The site on this target, a putative gamma-glutamylcyclotransferase from a Bacteroidales bacterium, posed a problem of mixed chemistry. Acidic side chains lay among aromatic and aliphatic ones, across helices and loops, so an antibody Fv had to cover greasy surface while giving polar partners to any carboxylates it buried. All structures and effects described here came from computational prediction and may not reflect real binding.

Target sequence: MMLHKVFVYGSLIKRQTQQELFGVNLPVYSKAVIKDWVLIKDKDYPYIMPSDGKSVQGSVVHLTPEQLEKADQWEDVPNVYQREKVTVRTTDGSFFNVWAYTRRNPS

Starting Fv: VH: EVQLVESGGGLVQPGGSLRLSCAASGFTFSLNFMHWVRQAPGKGLEWVAKINPNVGTTYYADSVKGRFTISADTSKNTAYLQMNSLRAEDTAVYYCSRQKLIRSMAGLDYWGQGTLVTVSS VL: DIQMTQSPSSLSASVGDRVTITCRASQDIYSYLAWYQQKPGKAPKLLIYSATSLRSGVPSRFSGSRSGTDFTLTISSLQPEDFATYYCQQAPHFTRLTFGQGTKVEIK

Predicted structure:
């Protein structure tokens, strides 16, 4: 019914992850960038957090409500990640308010 | 309450076949791997197979590949292990277990009580 | 396949002792390791997942740690109910799983 726009930058981009979670590969709606965030590469748990002057490259995908629940479980929301709205800029210059999985206070 | 109940164990001759069942309740199969793990008498745990019932992906230990087939029926919330060409070394208690699909890694958090398979002449 | 070398194979200890069990992976498995407790005649019980995360309901005297491919389960002060066999398991998402050989913890 209604689709959720989600900015993906880590495991949710990967074909095998999409197949195991959703049974399909998700079309990329657009490549995108989120400004004033930084990607922290942990071998196990890459995440994004706010950082003035930095940016993160990724993609926007569309998820159904059921797929969003599966993504939330995969990201272990709210125990490890939180899901929040962020503004991204797509390749055509448009701005969208989309979901992203973040860790603002990693421990 | 999450509950897993294995059934279908018994005595079988070498070269024979058995089908094990794992009836699950208290959760849906989506977003989980279902596992079979076995333990020979007096021995340690040996992982056998897993299935993602949502998409049908399967994985096997080398010791059973080609002889055992894991499957699932999501409408019955039940996983199965078809065991063919059974050998004496397949004698074990067979447990089913579940693993939630999470990125950081889940363990096998719920286990059944096990069902005994004895392969003997 | 990934080999999991668990040591020791058995140990004797007294109530109140600090107990340490080690698991070594033959290659990098990141934090994809779990620890289980098993008592005779019972199914295994998950203690620790993701190398260091304590399962809800498991006493805080249990802890897990990782240094490279070496993983450790520690029981800070052994209790009577902790006499059991312990297993590590590497559990990557989309491939095969492997258990360690087990460590039997016996009363001294």
């Amino acid at each position: 019914m209604m689709l959720h726009k989600v900015f993906v930058y880590g495991s949710l981009i990967k074909r095998q992850t999409q197949q195991e979670l959703f049974g399909v590969n998700l079309p990329v709606y657009s490549k995108a960038v989120i400004k004033d965030w930084v990607l922290i590469k942990d071998k196990d748990y890459p995440y994004i957090m706010p950082s003035d002057g930095k940016s993160v490259q990724g993609s926007v995908v569309h998820l159904t409500p059921e797929q969003l629940e599966k993504a939330d479980q995969w990201e272990d929301v709210p125990n490890v990640y939180q899901r929040e709205k962020v503004t991204v800029r797509t390749t055509d210059g448009s701005f969208f308010n989309v979901w992203a999985y973040t860790r603002r206070n990693p421990s | 309450e999450v509950q897993l109940v294995e059934s279908g164990g018994g005595l079988v001759q070498p070269g024979g076949s058995l089908r094990l069942s794992c009836a699950a309740s208290g959760f849906t199969f989506s977003l989980n791997f279902m596992h079979w793990v076995r333990q020979a008498p007096g021995k340690g745990l040996e992982w056998v197979a897993k299935i993602n019932p949502n998409v049908g992906t399967t994985y096997y230990a080398d010791s059973v590949k080609g002889r055992f087939t894991i499957s699932a029926d999501t409408s019955k919330n039940t996983a199965y292990l078809q065991m063919n060409s059974l050998r004496a070394e397949d004698t074990a208690v067979y447990y089913c277990s579940r693993q939630k699909l999470i990125r950081s890694m889940a363990g096998l958090d719920y286990w059944g009580q096990g069902t005994l398979v004895t392969v003997s002449s | 396949d990934i080999q999991m070398t668990q040591s020791p194979s058995s140990l004797s200890a007294s109530v109140g002792d600090r107990v340490t069990i080690t698991c070594r992976a033959s290659q990098d498995i990141y934090s994809y390791l779990a620890w289980y407790q098993q008592k005779p005649g019972k199914a295994p019980k998950l203690l620790i997942y993701s190398a260091t995360s304590l399962r809800s309901g498991v006493p805080s005297r249990f802890s897990g740690s990782r240094s490279g491919t070496d993983f450790t389960l520690t029981i800070s002060s052994l209790q009577p109910e902790d006499f059991a066999t312990y297993y590590c398991q590497q559990a990557p998402h989309f491939t095969r799983l492997t258990f360690g050989q087990g460590t039997k913890v016996e009363i001294k």

Heavy and light chain residues carry the prefixes H: and L:, numbered sequentially along each chain, and target residues have no prefix. At the start, CDR-H2 gathered around helical Glu20, while CDR-H3 lay along Gln73, Trp74 and Glu75 and reached Tyr45. CDR-L1 met the loop at Lys43 and Asp44, and CDR-L3 touched Gln16, Thr17, Glu20 and Trp74.

The first variant, H:Leu31Val + H:Ser104Glu, decreased predicted affinity. In CDR-H1, the shorter valine kept leucine's contact with Lys70 but lost the packing and backbone hydrogen bond to Gln73. In CDR-H3, glutamate still rested on Tyr45 but lacked serine's backbone hydrogen bond to it. H:Leu101 and H:Ile102 also lost contacts with Gln73, suggesting a looser hold on that helix. The starting design was kept.

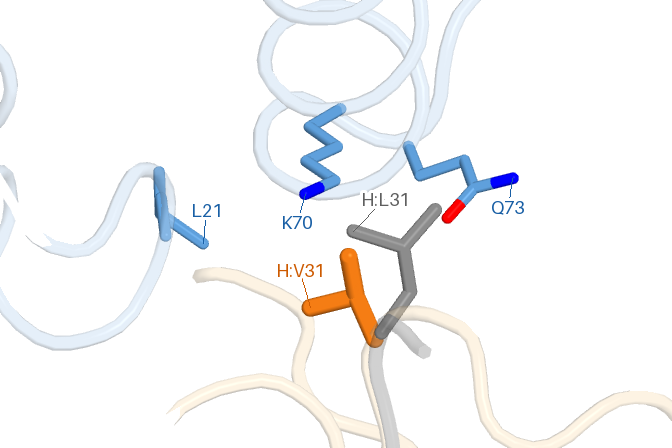
H:Leu31Val beside Leu21, Lys70 and Gln73, with the old side chain gray, the new one orange and target residues blue. In every panel, a dashed line is a polar contact in that particular model; the discussion ignores those that don't recur across predictions.

With H:Arg103Lys, predicted affinity increased. Lysine preserved arginine's salt bridge to Glu75, hydrogen bond to Tyr81, backbone pairing with Trp74 and packing on both rings, and it added packing on Tyr45. That tyrosine also exchanged its contacts with H:Ser104 for packing and a hydrogen bond with L:Tyr32. The slimmer cation may have fitted better among the aromatics. This became the best design so far.

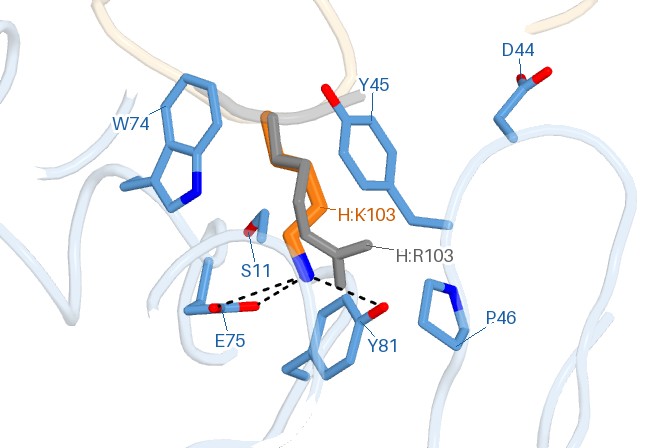
H:Arg103Lys among Tyr45, Trp74, Glu75 and Tyr81.

H:Asn52Tyr + H:Thr57Lys, both in CDR-H2, brought a large decrease in predicted affinity. Asparagine had hydrogen-bonded to the backbone and side chain of Glu20, whereas tyrosine only grazed Glu20 and Leu21. Lysine replaced threonine's packing with a salt bridge to Glu20, but neighboring H:Asn54 and H:Val55 lost contacts. The new ion pair apparently could not make up for the disrupted network.

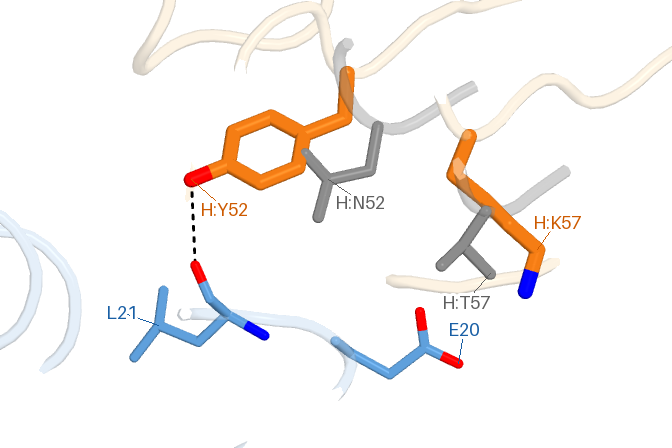
H:Asn52Tyr + H:Thr57Lys near Glu20 and Leu21.

Predicted affinity decreased sharply for H:Val55Leu + H:Lys103Arg + L:Tyr30Asp. Leucine covered Glu20 and Gly23 as valine had, but nearby hydrogen bonds from H:Asn52 and H:Asn54 disappeared. Arginine reached Ser11 and the Asp44 backbone, although it had already fared worse than lysine alone. In CDR-L1, aspartate traded tyrosine's packing on Asp44 for a salt bridge to Lys43, placing its negative charge close to Asp44. That repulsion may have contributed.

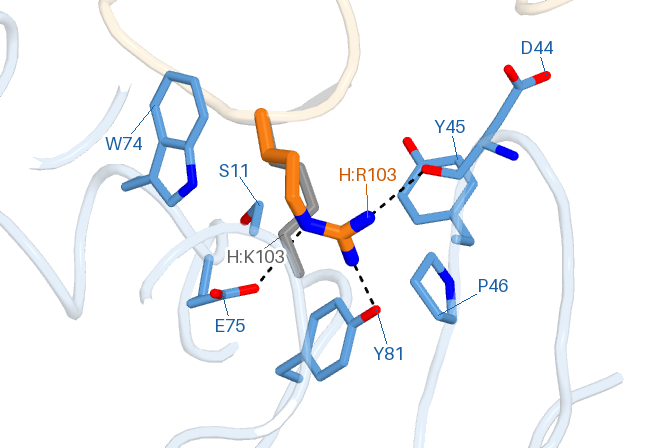
H:Lys103Arg with Ser11, Asp44, Tyr45, Trp74, Glu75 and Tyr81.

L:Phe94Gln, in CDR-L3, decreased predicted affinity. Phenylalanine had spanned Gln16, Thr17, Glu20 and Trp74. Glutamine hydrogen-bonded to Gln16 and Glu20 but left Thr17 and Trp74, while H:Val55 and H:Thr57 stopped packing on Glu20. A broad nonpolar ring seemed more valuable here than added hydrogen bonds.

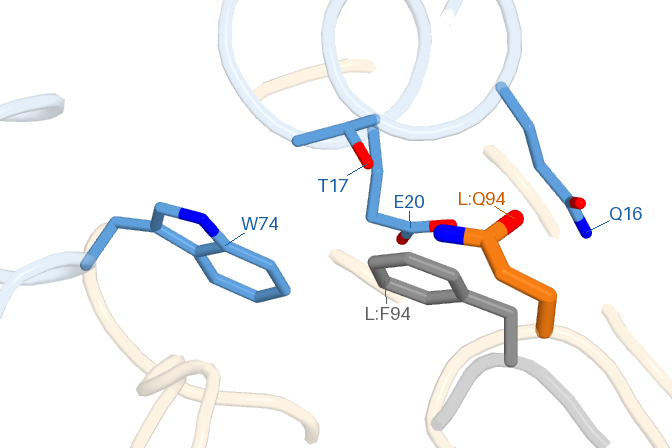
L:Phe94Gln beside Gln16, Thr17, Glu20 and Trp74.

For H:Asn54Arg + H:Lys103Met + L:Tyr30Leu, the decrease in predicted affinity was large. No reliable binding geometry emerged, so new contacts could not be read. The substitutions removed an asparagine bonded to Lys70 and the Leu21 backbone, the charge paired with Glu75, and the ring against Asp44. Methionine resembles lysine in shape but cannot form a salt bridge, a plausible but unisolated cause.

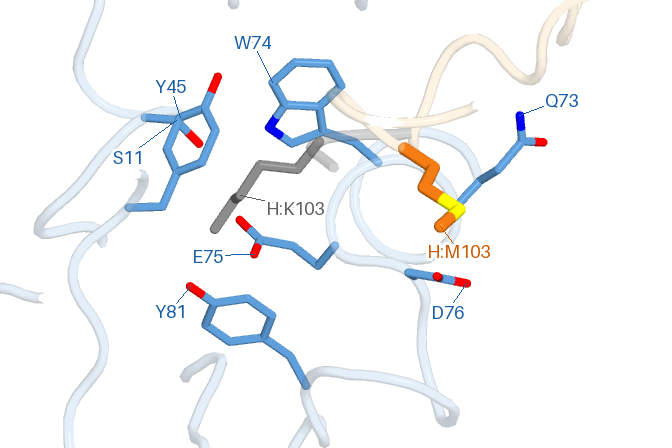
H:Lys103Met, laid onto the earlier design's pose, near Tyr45, Trp74, Glu75 and Tyr81.

H:Asn52Ile + H:Leu101Met decreased predicted affinity. Isoleucine lay against Glu20 but could not reproduce asparagine's hydrogen bonds. In CDR-H3, leucine had packed between Leu21 and Trp74 and bonded to Gln73 through its backbone, whereas flexible methionine only brushed these residues. Either loss could have been responsible.

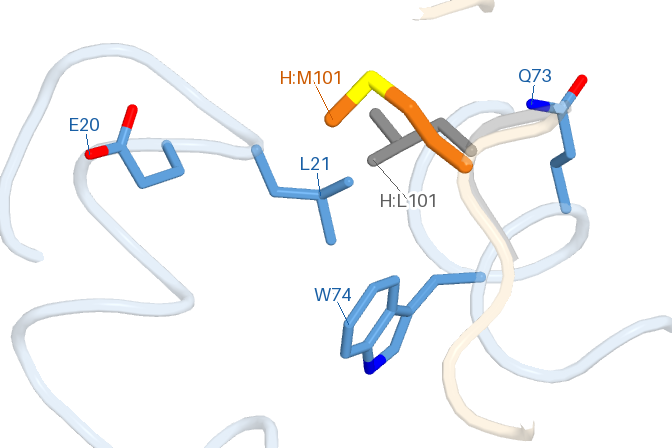
H:Leu101Met near Glu20, Leu21, Gln73 and Trp74.

L:Tyr30Phe left predicted affinity about the same. Without the hydroxyl, the ring's packing on Asp44 faded to a light touch, suggesting that this contact contributed little. Tyrosine was retained.

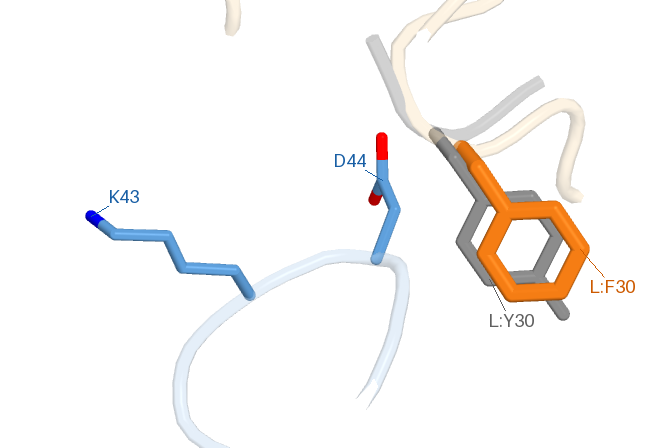
L:Tyr30Phe beside Lys43 and Asp44.

A steep decrease in predicted affinity followed H:Asn52Pro + H:Lys100Gly + L:Ser31Arg. The complex could not be modelled with confidence. Asparagine's hydrogen bonds to Glu20 were impossible for proline, and bulky arginine replaced a serine that had held Asp44 through backbone and side chain. H:Lys100 had made no persistent contact, but glycine could have loosened CDR-H3, just as proline could have distorted CDR-H2.

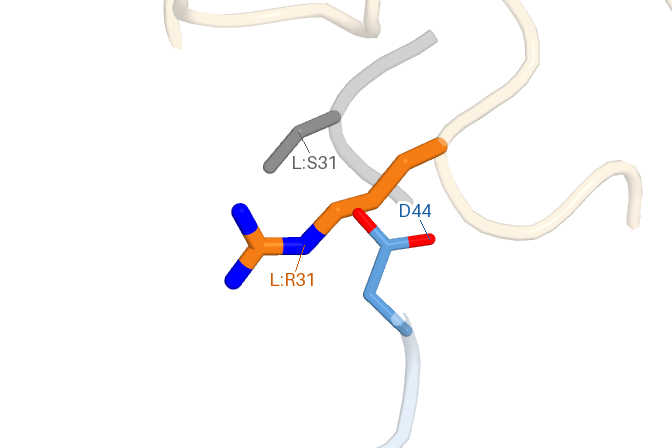
L:Ser31Arg near Asp44.

H:Lys100Ser alone decreased predicted affinity greatly. Neither residue touched the target consistently, so direct contacts did not explain this. However, the Fv shifted, and H:Val55, H:Leu101 and H:Ile102 lost packing on Glu20, Leu21 and Gln73, respectively. Lysine may have supported the shape of CDR-H3 or complemented the site's negative charge.

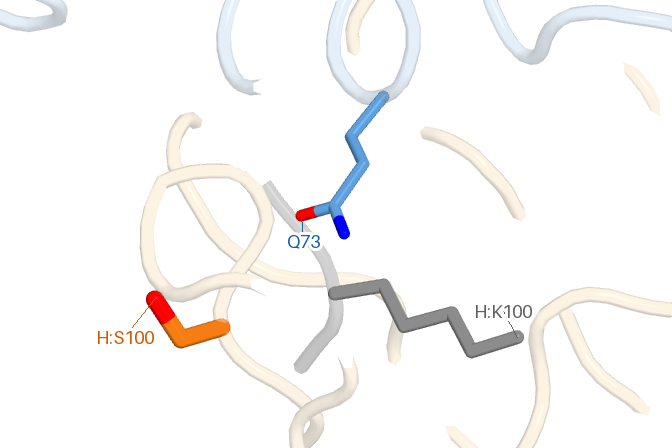
H:Lys100Ser near Gln73.

Predicted affinity was essentially unchanged by L:His93Trp. Both rings packed on Trp74, and the larger indole found no additional partner. Histidine stayed in CDR-L3.

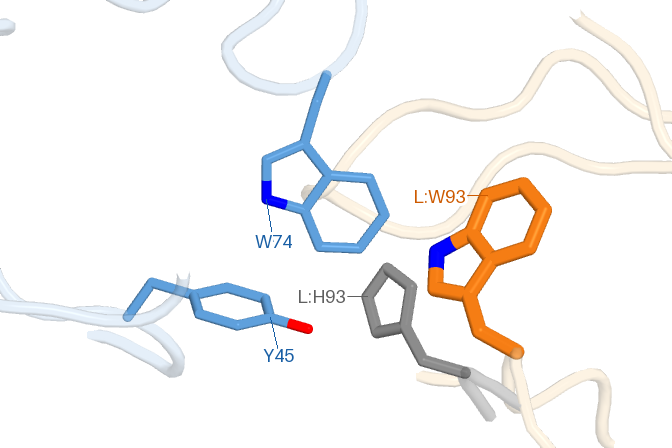
L:His93Trp with Tyr45 and Trp74.

The variant H:Asn52Phe + H:Leu101Val + H:Ile102Trp showed a large decrease in predicted affinity. Its placement on the target was too uncertain to describe. Phenylalanine lacked the amide that had bonded to Glu20, valine had less reach toward Leu21 and Trp74, and tryptophan added bulk where isoleucine had met Gln73. Their effects could not be separated.

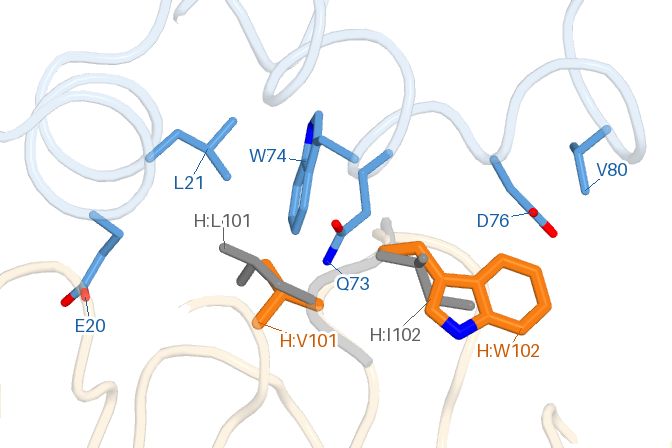
H:Leu101Val + H:Ile102Trp near Leu21, Gln73, Trp74 and Asp76.

H:Phe33Tyr + L:Tyr32Phe increased predicted affinity. In CDR-H1, phenylalanine had only skimmed Glu20, while tyrosine packed against it and donated a hydrogen bond. In CDR-L1, phenylalanine kept the packing on Tyr45 but gave up the hydrogen bond to it and the contact with Asp44. Another donor for Glu20 was the likelier benefit, though neither substitution was tested alone. Both entered the best design so far.

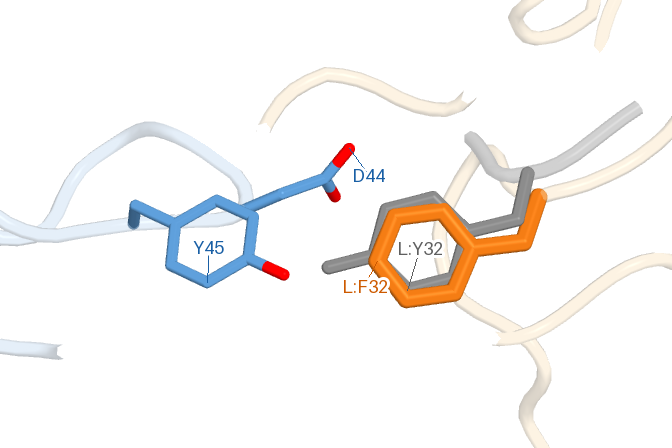
L:Tyr32Phe beside Asp44 and Tyr45.

L:Pro92Asp made no appreciable difference to predicted affinity. Neither side chain at this CDR-L3 position had a lasting contact with the target. L:Phe32 gained packing on Asp44 without evident benefit, and proline was kept.

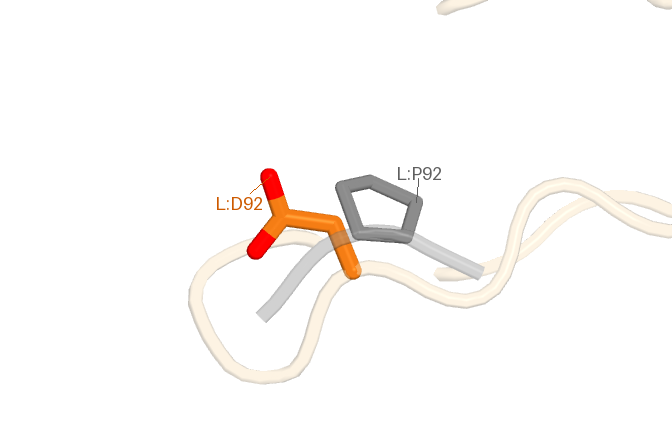
L:Pro92Asp, with no target residue close enough to be drawn.

With L:Tyr30Lys + L:Phe94Ser, predicted affinity decreased. Lysine, despite its complementary charge, hardly reached Asp44, where tyrosine had packed. Serine made only glancing contact with Gln16 and Glu20 and none with Thr17 or Trp74, and H:Val55 lost its packing on Glu20. This echoed the glutamine result, pointing to the missing phenyl ring as a probable cause.

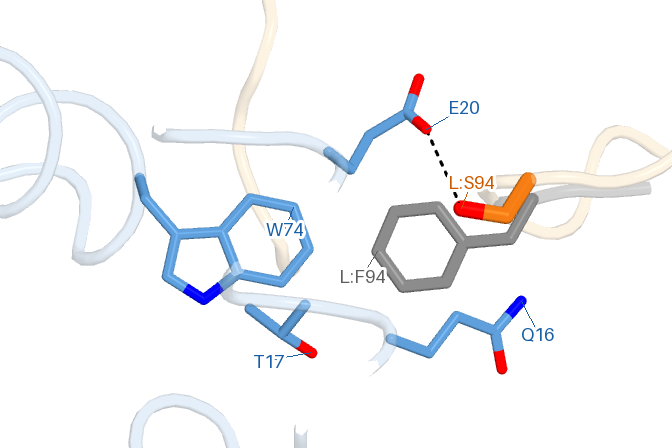
L:Phe94Ser near Gln16, Thr17, Glu20 and Trp74.

An increase in predicted affinity came with H:Asn32Asp + H:Ile102Ala + H:Ala106His. The new side chains did little directly: aspartate, like asparagine, had no regular partner, alanine reduced isoleucine's packing on Gln73 to a faint touch, and histidine just reached Tyr45. Around them, H:Lys100 gained packing on Gln73, H:Ser104 a hydrogen bond to Asp76, and L:Phe32 packing on Asp44. H:Asn54 lost its hydrogen bonds and H:Tyr33 its packing on Glu20. CDR-H3 may have settled more favorably, but no single substitution could be credited. All three were kept.

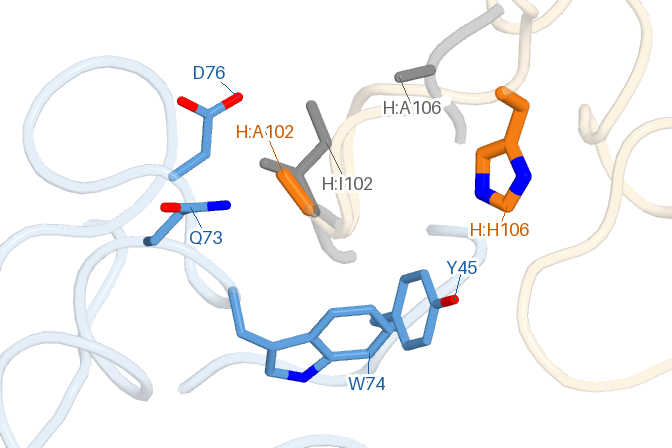
H:Ile102Ala + H:Ala106His near Tyr45, Gln73, Trp74 and Asp76.

That variant was the best overall, with a confidently modelled interface and a large increase in predicted affinity over the start. It carried H:Asn32Asp + H:Phe33Tyr + H:Ile102Ala + H:Arg103Lys + H:Ala106His + L:Tyr32Phe.

Final Fv: VH: EVQLVESGGGLVQPGGSLRLSCAASGFTFSLDYMHWVRQAPGKGLEWVAKINPNVGTTYYADSVKGRFTISADTSKNTAYLQMNSLRAEDTAVYYCSRQKLAKSMHGLDYWGQGTLVTVSS VL: DIQMTQSPSSLSASVGDRVTITCRASQDIYSFLAWYQQKPGKAPKLLIYSATSLRSGVPSRFSGSRSGTDFTLTISSLQPEDFATYYCQQAPHFTRLTFGQGTKVEIK

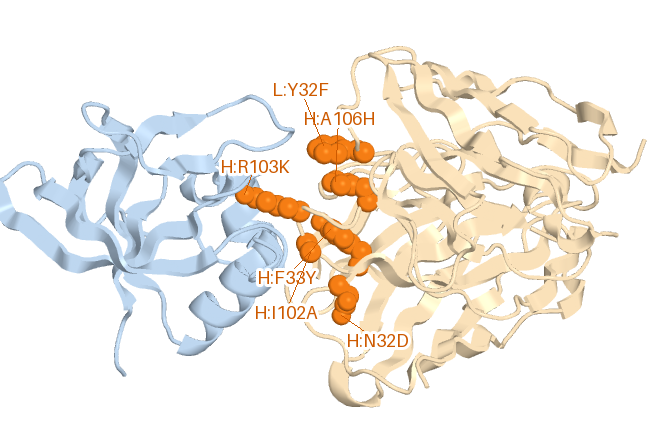
The whole final complex, with the target pale blue, the binder pale orange and side chains that differ from the start as orange spheres.

The predictions favored surrounding Glu20 with neutral hydrogen-bond donors: H:Tyr33, H:Asn52, H:Thr57 and H:Tyr59. Every variant replacing H:Asn52 fared worse, though each carried other substitutions. At H:103, they preferred lysine to arginine for pairing with Glu75 among Tyr45, Trp74 and Tyr81. They also favored nonpolar cover, with L:Phe94 spanning Gln16 to Trp74, H:Leu101 between Leu21 and Trp74, and H:Leu31 against Lys70 and Gln73. On the Asp44 and Tyr45 loop, the best design used small, polar L:Ser31 and an aromatic ring at L:32, while L:30, L:92 and L:93 each tolerated a substitution without gain.

The predictions argued against replacing L:Phe94 with a polar residue or shortening H:Lys100, however little it seemed to touch. Less firmly, they discouraged losing the cation at H:103, placing an acid beside Asp44, or giving up fitted hydrogen bonds and packing for a new salt bridge.